Scientist: The site on this MerR family transcriptional regulator from Desulfovibrionaceae mixes hydrophobic side chains with helical surfaces crowded with both positive and negative charges. How does a nanobody satisfy all of them at once?

The target sequence is: MTPDITSARNLPSRSKLYSRRQLLEITGVGEVRLTEILELGWIDPIMAGNDEPLFLVRDVYRIGKLQRIATDFDVCLTGASIIVDLLDRIETLEKRVEELRRLL

The starting nanobody is: QVQLQESGGGLVQAGGSLRLSCAASGRISDSYSLGWFRQAPGKEREFVAAILILFNAANYADSVKGRFTISRDNAKNTVYLQMNSLKPEDTAVYYCAAEDYNADEYDAQYWGQGTQVTVSS

Predicted complex (target, then binder):
Amino acid sequence: MTPDITSARNLPSRSKLYSRRQLLEITGVGEVRLTEILELGWIDPIMAGNDEPLFLVRDVYRIGKLQRIATDFDVCLTGASIIVDLLDRIETLEKRVEELRRLL
Amino acid sequence: QVQLQESGGGLVQAGGSLRLSCAASGRISDSYSLGWFRQAPGKEREFVAAILILFNAANYADSVKGRFTISRDNAKNTVYLQMNSLKPEDTAVYYCAAEDYNADEYDAQYWGQGTQVTVSS
Repeated sequence: MTPDITSARNLPSRSKLYSRRQLLEITGVGEVRLTEILELGWIDPIMAGNDEPLFLVRDVYRIGKLQRIATDFDVCLTGASIIVDLLDRIETLEKRVEELRRLL
Repeated sequence: QVQLQESGGGLVQAGGSLRLSCAASGRISDSYSLGWFRQAPGKEREFVAAILILFNAANYADSVKGRFTISRDNAKNTVYLQMNSLKPEDTAVYYCAAEDYNADEYDAQYWGQGTQVTVSS
């Protein structure tokens, strides 16, 4: 077996990377708000060789959900980030329970 | 777990059109992105188009913007890629892809087997 076959599960990186511009267009987040979100340390973008941030689809989704929660519930960004993480964890656990039930 | 099956590939003359289909089985929630990548011989796989379900937003590579349209049929759990004004440069194996951003692992990615698209000049 070659290293290329087993690194990253023998699948090349398959996610589209989103530029700053694409992220703003998709999520509707403003540039100032994106800066505030990144300063939280909650998103860890991939830094290109020219110091330009690139985002995974996961980052795009989490930023979009944060913006909706912060706006809809008028909560601070830190609070919204906790809510997003908890909601995502609940969904993950529900998927695991369903998978385990299928094995019984 | 999601399984993906592509169809609709084939040979077409430049300027022509094809419609690719991807039938998804398994649970597809709002946490998924569904889309298409392609790989030409001797080249790395490249992004073509995706729908980010939560946002109901389509996104395209610059090379196909304006010519390709991605769409989704929720009732059939199927995603489509309408490819118009095809060029020889669009010749590639097209892969349907699903990504669950809310997977326990960094990224849970699912891939179809691929369908060949060949555009003759």

Colleague: We can compare mutations with the baseline, the best design so far, numbering each chain sequentially rather than by an antibody scheme. All structures and binding effects here are computed, and none is measured.

Scientist: Take F to P at position 55, in CDR2. The phenylalanine rests against target I26, T27, V60, Y61 and G64. Tighter or looser?

Colleague: Much looser, by prediction. No reliable bound arrangement emerges. Proline probably cannot fill that largely hydrophobic patch, and it may distort the loop.

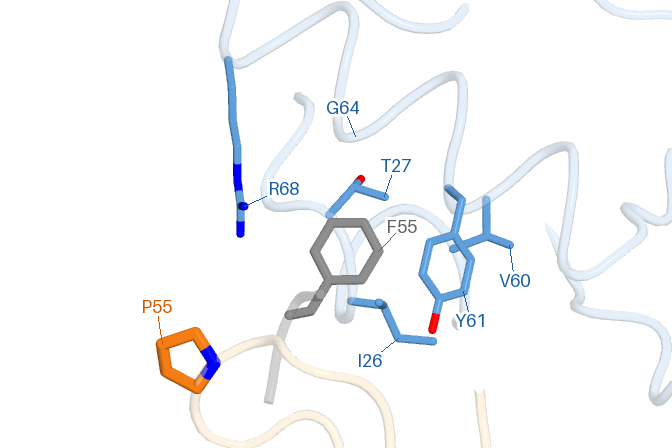
F to P at position 55, laid onto the earlier pose near target I26, V60 and Y61, with the old side chain gray, the new orange and target residues blue. Here and below, any dashes link polar atoms that lie close in one sampled model; the text counts only contacts that most of the models share.

Scientist: In CDR1, Y32 makes a backbone hydrogen bond to target Y61. How do you rate Y to W at position 32?

Colleague: Null for predicted affinity. The binder shifts but keeps that bond, which plausibly depends little on the side chain.

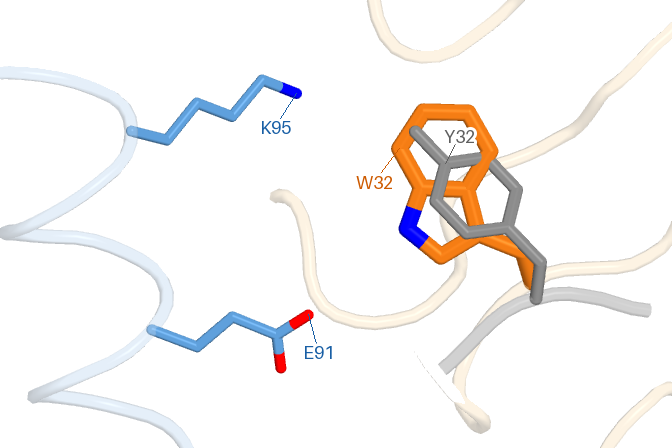
Y to W at position 32, with target E91 and K95.

Scientist: In CDR3, Y101 lies against target V57, R58, Y61 and D88, hydrogen bonding to R58, K65 and D88. Does Y to L at position 101 bind more poorly, or not?

Colleague: It is predicted to bind more poorly. The pose moves, and leucine keeps only V57 and Y61. It may take up room without offering any polar partner in return.

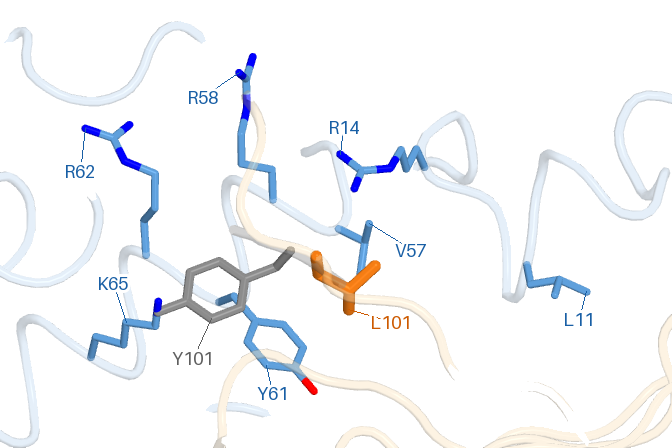
Y to L at position 101, with target V57, R58, Y61 and K65.

Scientist: Suppose I'm considering ordering D to Y at position 104, where the CDR3 aspartate forms a salt bridge with target R96. Better or worse?

Colleague: Better; predicted binding improves, and this becomes the baseline. The binder repositions, with tyrosine lying across target D85, D88, R89 and T92. A broad neutral ring may suit this acid-rich helix better than another negative charge.

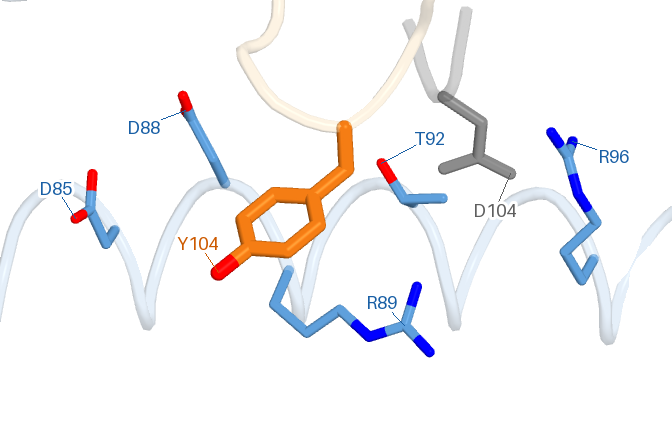
D to Y at position 104, with target D85, D88, R89, T92 and R96.

Scientist: The binder's E99, in CDR3, now forms a salt bridge with target R14. Tighter or looser after E to G at position 99?

Colleague: Far looser in the prediction. Glycine makes no lasting contact, the pose shifts, and binder S29 and S31 each lose a hydrogen bond. Glutamate may help position the loop as well as pair with a charge.

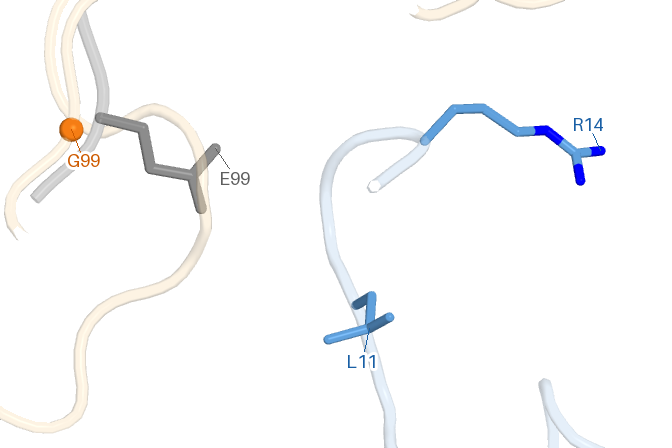
E to G at position 99, with target L11 and R14.

Scientist: Rate Y to Q at position 106. This CDR3 tyrosine only grazes target R14 and R58.

Colleague: Null, going by the prediction. Glutamine just brushes R58, so the position seems peripheral.

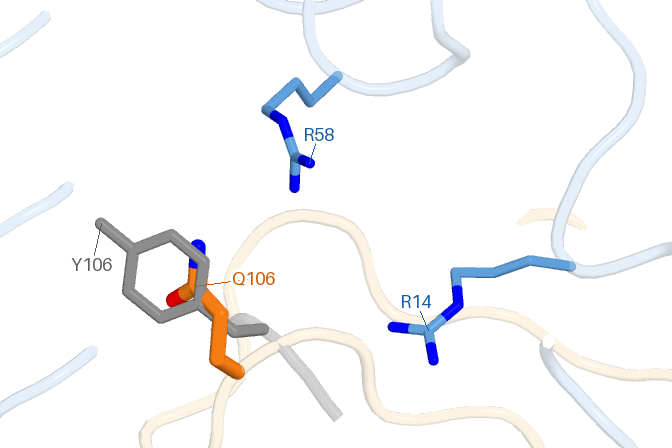
Y to Q at position 106, with target R14 and R58.

Scientist: Combine Y to V at position 32 with D to S at position 100. Binder Y32 now hydrogen bonds to target Y61 and K95, while D100 forms a salt bridge with K95. Does the pair lose ground or not?

Colleague: It does; computed binding is weaker. Valine keeps the backbone bond to Y61, but serine hardly reaches K95. That lysine loses two partners, a likely cost that neither mutation can be blamed for alone.

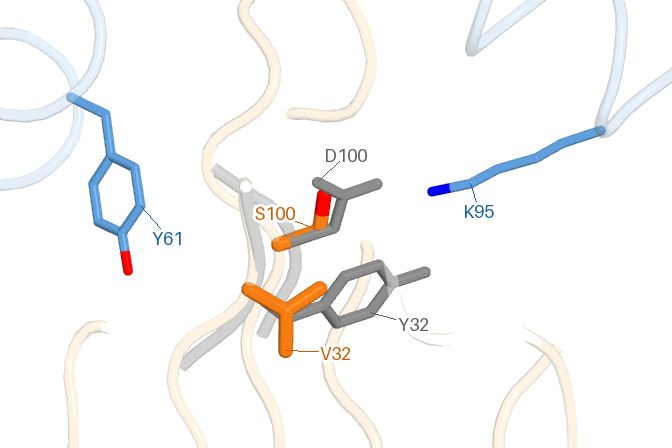
Y to V at position 32 and D to S at position 100, with target Y61 and K95.

Scientist: Would Y to S at position 101 be worth ordering? In this baseline the tyrosine contacts target R14, V57, R58 and Y61.

Colleague: Yes, predicted binding improves, so it is carried forward. Serine touches only Y61, but the binder resettles, bringing its L52 against target I26 and V57 and its F47 against K16. A small polar residue may let neighbors seat better. Leucine is bulkier, though it also sits in a different baseline.

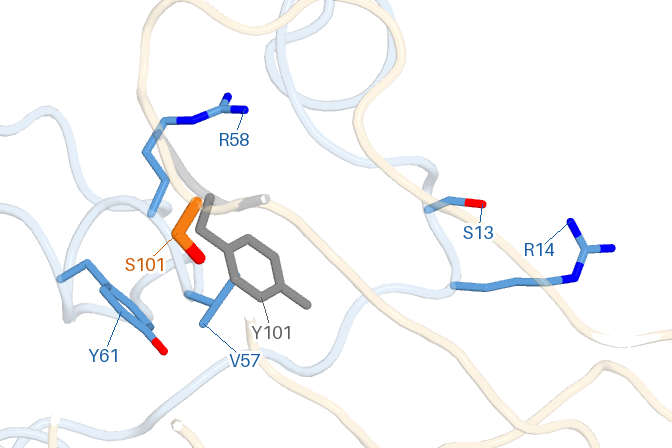
Y to S at position 101, with target V57, R58 and Y61.

Scientist: Consider L to E at position 52 with S to D at position 101. The CDR2 leucine nestles among target Y18, I26, V57 and Y61, and the serine touches Y61. Tighter or looser?

Colleague: Far looser, as modelled, with no dependable pose. Burying carboxylates against hydrophobic surface is probably costly, although their separate effects are unknown.

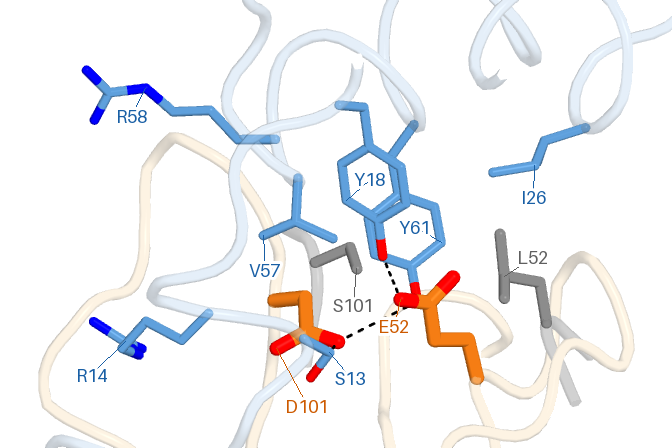
L to E at position 52 and S to D at position 101, with target Y18, I26, V57 and Y61.

Scientist: In CDR3, N102 hydrogen bonds to target E91, T92 and the backbone of D88. Is N to L at position 102 positive, negative or null?

Colleague: Null, by prediction. Leucine leans on D88 and E91 without those bonds, and binder Y104 loses some packing. New bonds from binder S29 and S31 to target K95 may compensate.

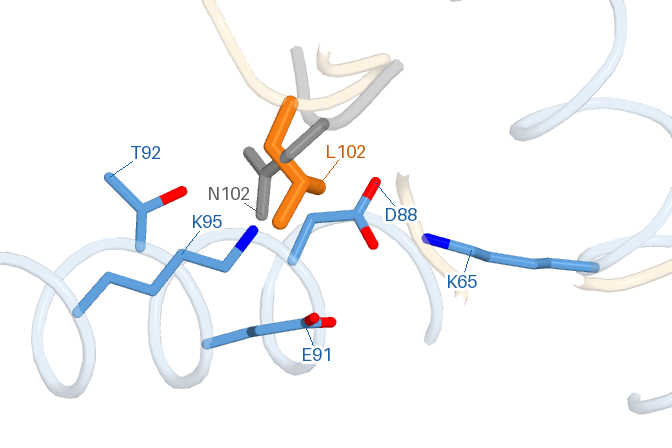
N to L at position 102, with target D88, E91, T92 and K95.

Scientist: The binder's E99 now just rests against target V57. Is E to L at position 99 a poorer binder, or is it not?

Colleague: Much poorer, according to the prediction. Leucine still touches V57, so the local contact doesn't explain it. Binder N102 loses bonds to target D88 and T92, again suggesting that glutamate helps organize CDR3.

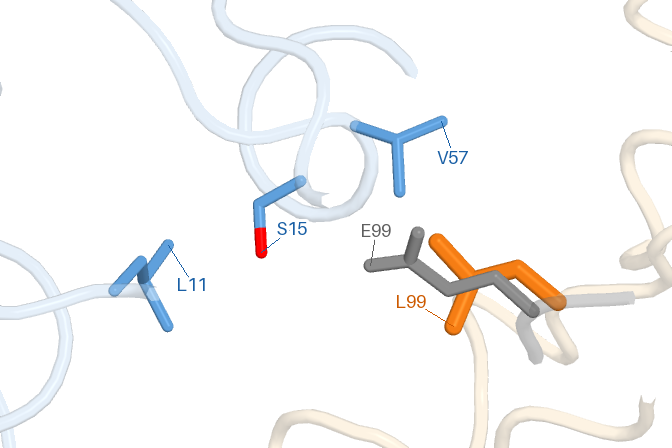
E to L at position 99, with target S15 and V57.

Scientist: What about ordering L to F at position 54? This CDR2 leucine lies along target Y61, K65 and R68.

Colleague: Expected binding is about the same. Phenylalanine keeps those contacts and adds G64, so a ring fits, but extra hydrophobic area alone apparently buys little.

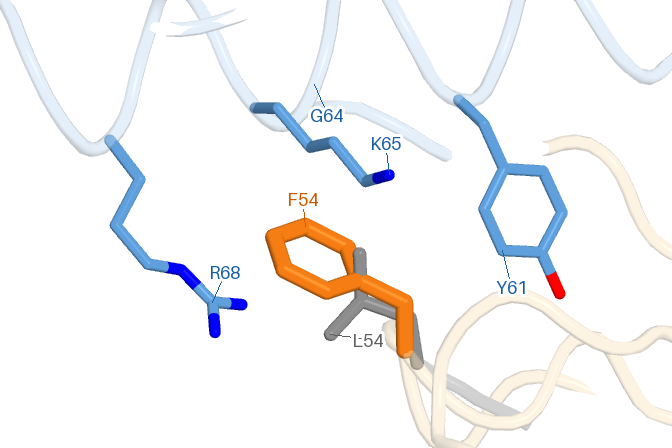
L to F at position 54, with target Y61, G64, K65 and R68.

Scientist: Pair L to I at position 52 with E to G at position 105. L52 contacts target Y18, I26, V57 and Y61, while CDR3's E105 hydrogen bonds to target T92 and pairs with K95. Tighter or looser?

Colleague: Predicted to be much looser. Isoleucine keeps the same partners, glycine has no stable contact, and binder F55 comes off target Y61. Altered branching, the lost salt bridge or a floppier loop could each contribute.

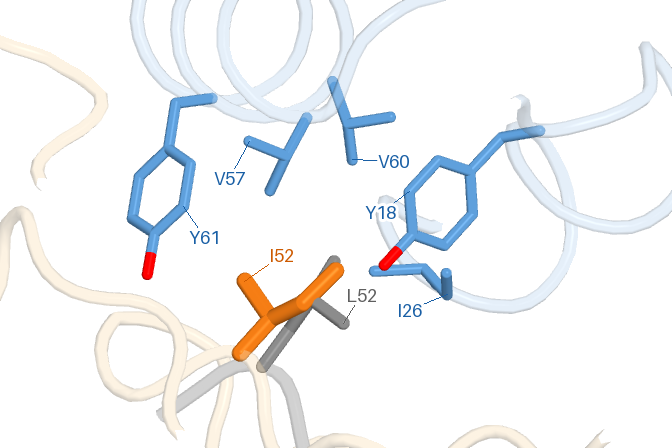
L to I at position 52, with target Y18, I26, V57 and Y61.

Scientist: Rate N to Y at position 59. This CDR2 asparagine touches and hydrogen bonds to target Y18.

Colleague: Negative for predicted affinity. Tyrosine lies against target Q22 and I26 instead, and binder A57 loses I26. The ring may displace useful contacts rather than add to them.

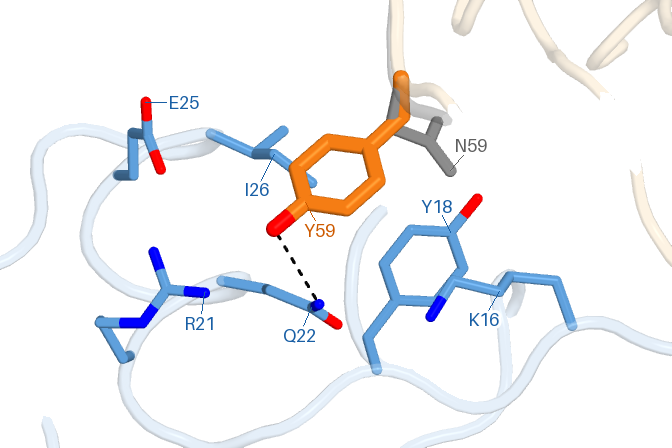
N to Y at position 59, with target Y18, Q22 and I26.

Scientist: Take L to F at position 54 with N to E at position 102. L54 contacts target Y61, K65 and R68, and N102 bonds to target D88, E91 and T92. Would you call this design poorer, or not?

Colleague: Poorer, as computed. Phenylalanine keeps leucine's partners and is neutral on its own, which points to glutamate. It gains a salt bridge with K65 but sits close to D88 and E91, where repulsion probably outweighs that gain.

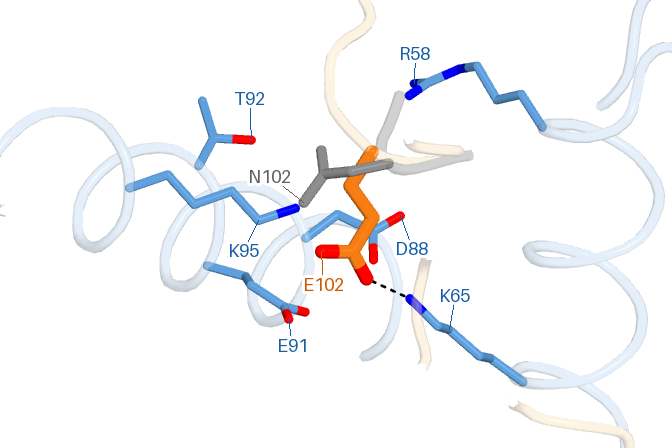
N to E at position 102, with target K65, D88 and E91.

Scientist: And would you order N to Y at position 102, replacing the same asparagine beside target D88, E91 and T92?

Colleague: No, predicted binding drops. Tyrosine bonds to target K65 and contacts D88 and E91, but asparagine's bonds go. Binder Y104 loses packing, though that also happens with leucine, so the contacts don't fully explain it. The ring may be too bulky.

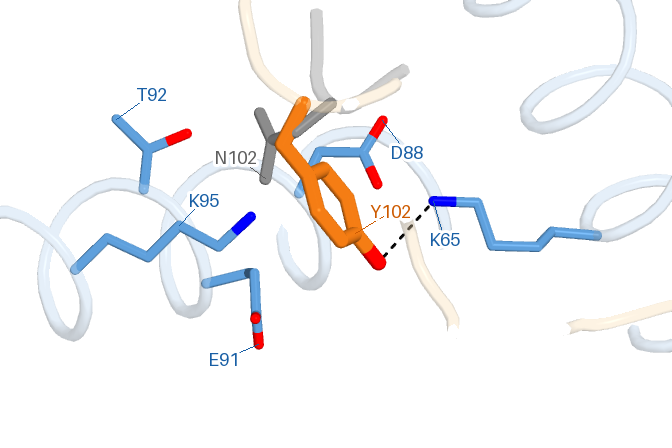
N to Y at position 102, with target K65, D88 and E91.

Scientist: Consider L to Y at position 54 with Y to G at position 106. L54 lies along target Y61, K65 and R68, while Y106 now has no persistent contact. Tighter or looser?

Colleague: Tighter in the prediction, and both mutations enter the baseline. Y54 keeps the packing and adds a hydrogen bond to R68 and a backbone bond to Y61, while G106 makes no steady contact. The hydroxyl may supply what phenylalanine lacks, but glycine could also relax CDR3, so the credit stays with the pair.

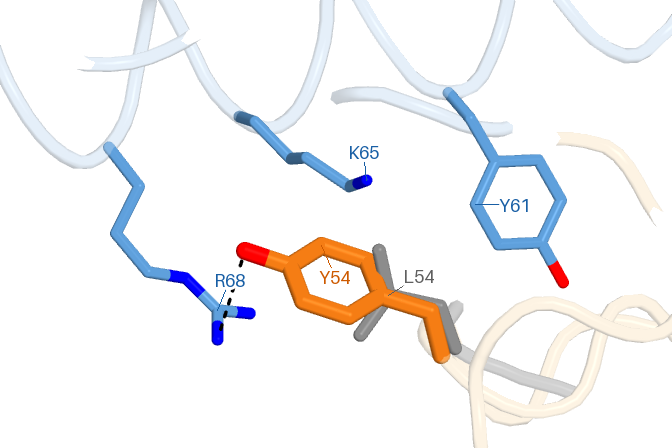
L to Y at position 54, with target Y61, K65 and R68.

Scientist: Binder S101 now touches target V57 and Y61. How do you rate S to R at position 101?

Colleague: Strongly negative, by prediction. Arginine adds contact with target R58 but brings its charge near K65, and binder D30 and Y54 lose backbone bonds to Y61. Repulsion and crowding are both plausible.

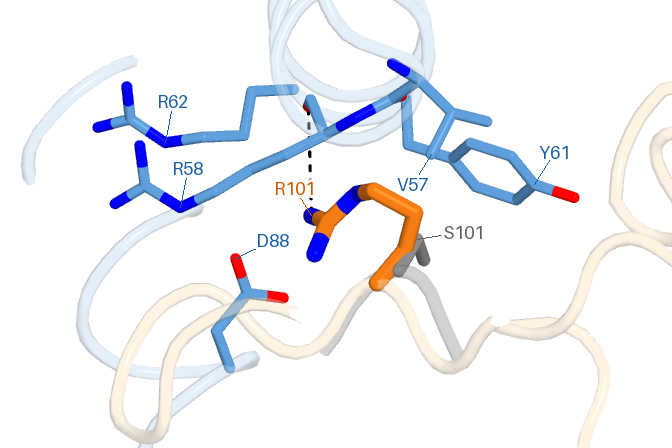
S to R at position 101, with target V57, R58 and Y61.

Scientist: In CDR1, S31 hydrogen bonds to target E91. Does S to F at position 31 weaken binding, or not?

Colleague: Yes, greatly, as modelled. Phenylalanine only skims target Y61, the pose shifts, and binder Y54 leaves K65 and R68. A ring cannot replace the hydroxyl's bond, and its bulk probably unseats the binder.

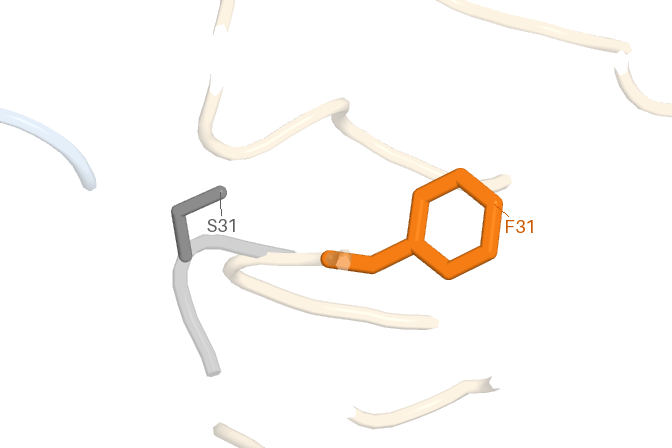
S to F at position 31, with the old binder laid onto the new pose and no target residue near enough to draw.

Scientist: Which design comes out best overall?

Colleague: The one carrying D to Y at position 104, Y to S at position 101, L to Y at position 54 and Y to G at position 106. It is predicted to bind far better than the start, with a confidently modelled interface.

Its sequence is: QVQLQESGGGLVQAGGSLRLSCAASGRISDSYSLGWFRQAPGKEREFVAAILIYFNAANYADSVKGRFTISRDNAKNTVYLQMNSLKPEDTAVYYCAAEDSNAYEGDAQYWGQGTQVTVSS

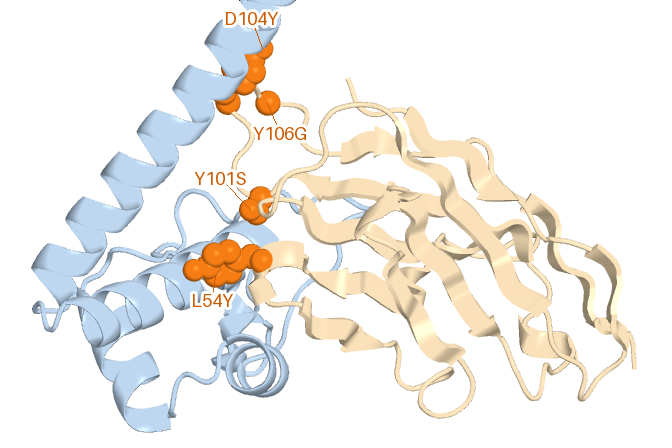
The final complex, with the target pale blue, the binder pale orange and side chains that differ from the start as orange spheres.

Scientist: So what does this target want from a binder?

Colleague: The predictions favor hydrophobic L52 and F55 on the target patch around I26, V57 and Y61, with backbone hydrogen bonds to Y61. Beside them, they favor binder Y54 reaching target R68, at least alongside G106, and a small neutral serine at 101. Along the other face, they favor binder S31 and N102 bonding to target E91, D100 paired with K95, and Y104, which ends up against T92, K95 and R96. The binder's E99 and N59 are best retained.

They disfavor proline at 55, bulky rings at 31, 59 and 102, charges buried in the hydrophobic patch, and like charges placed together, as with arginine at 101 or glutamate at 102. Throughout, they favor side chains that let their neighbors sit well over those that merely touch more of the target.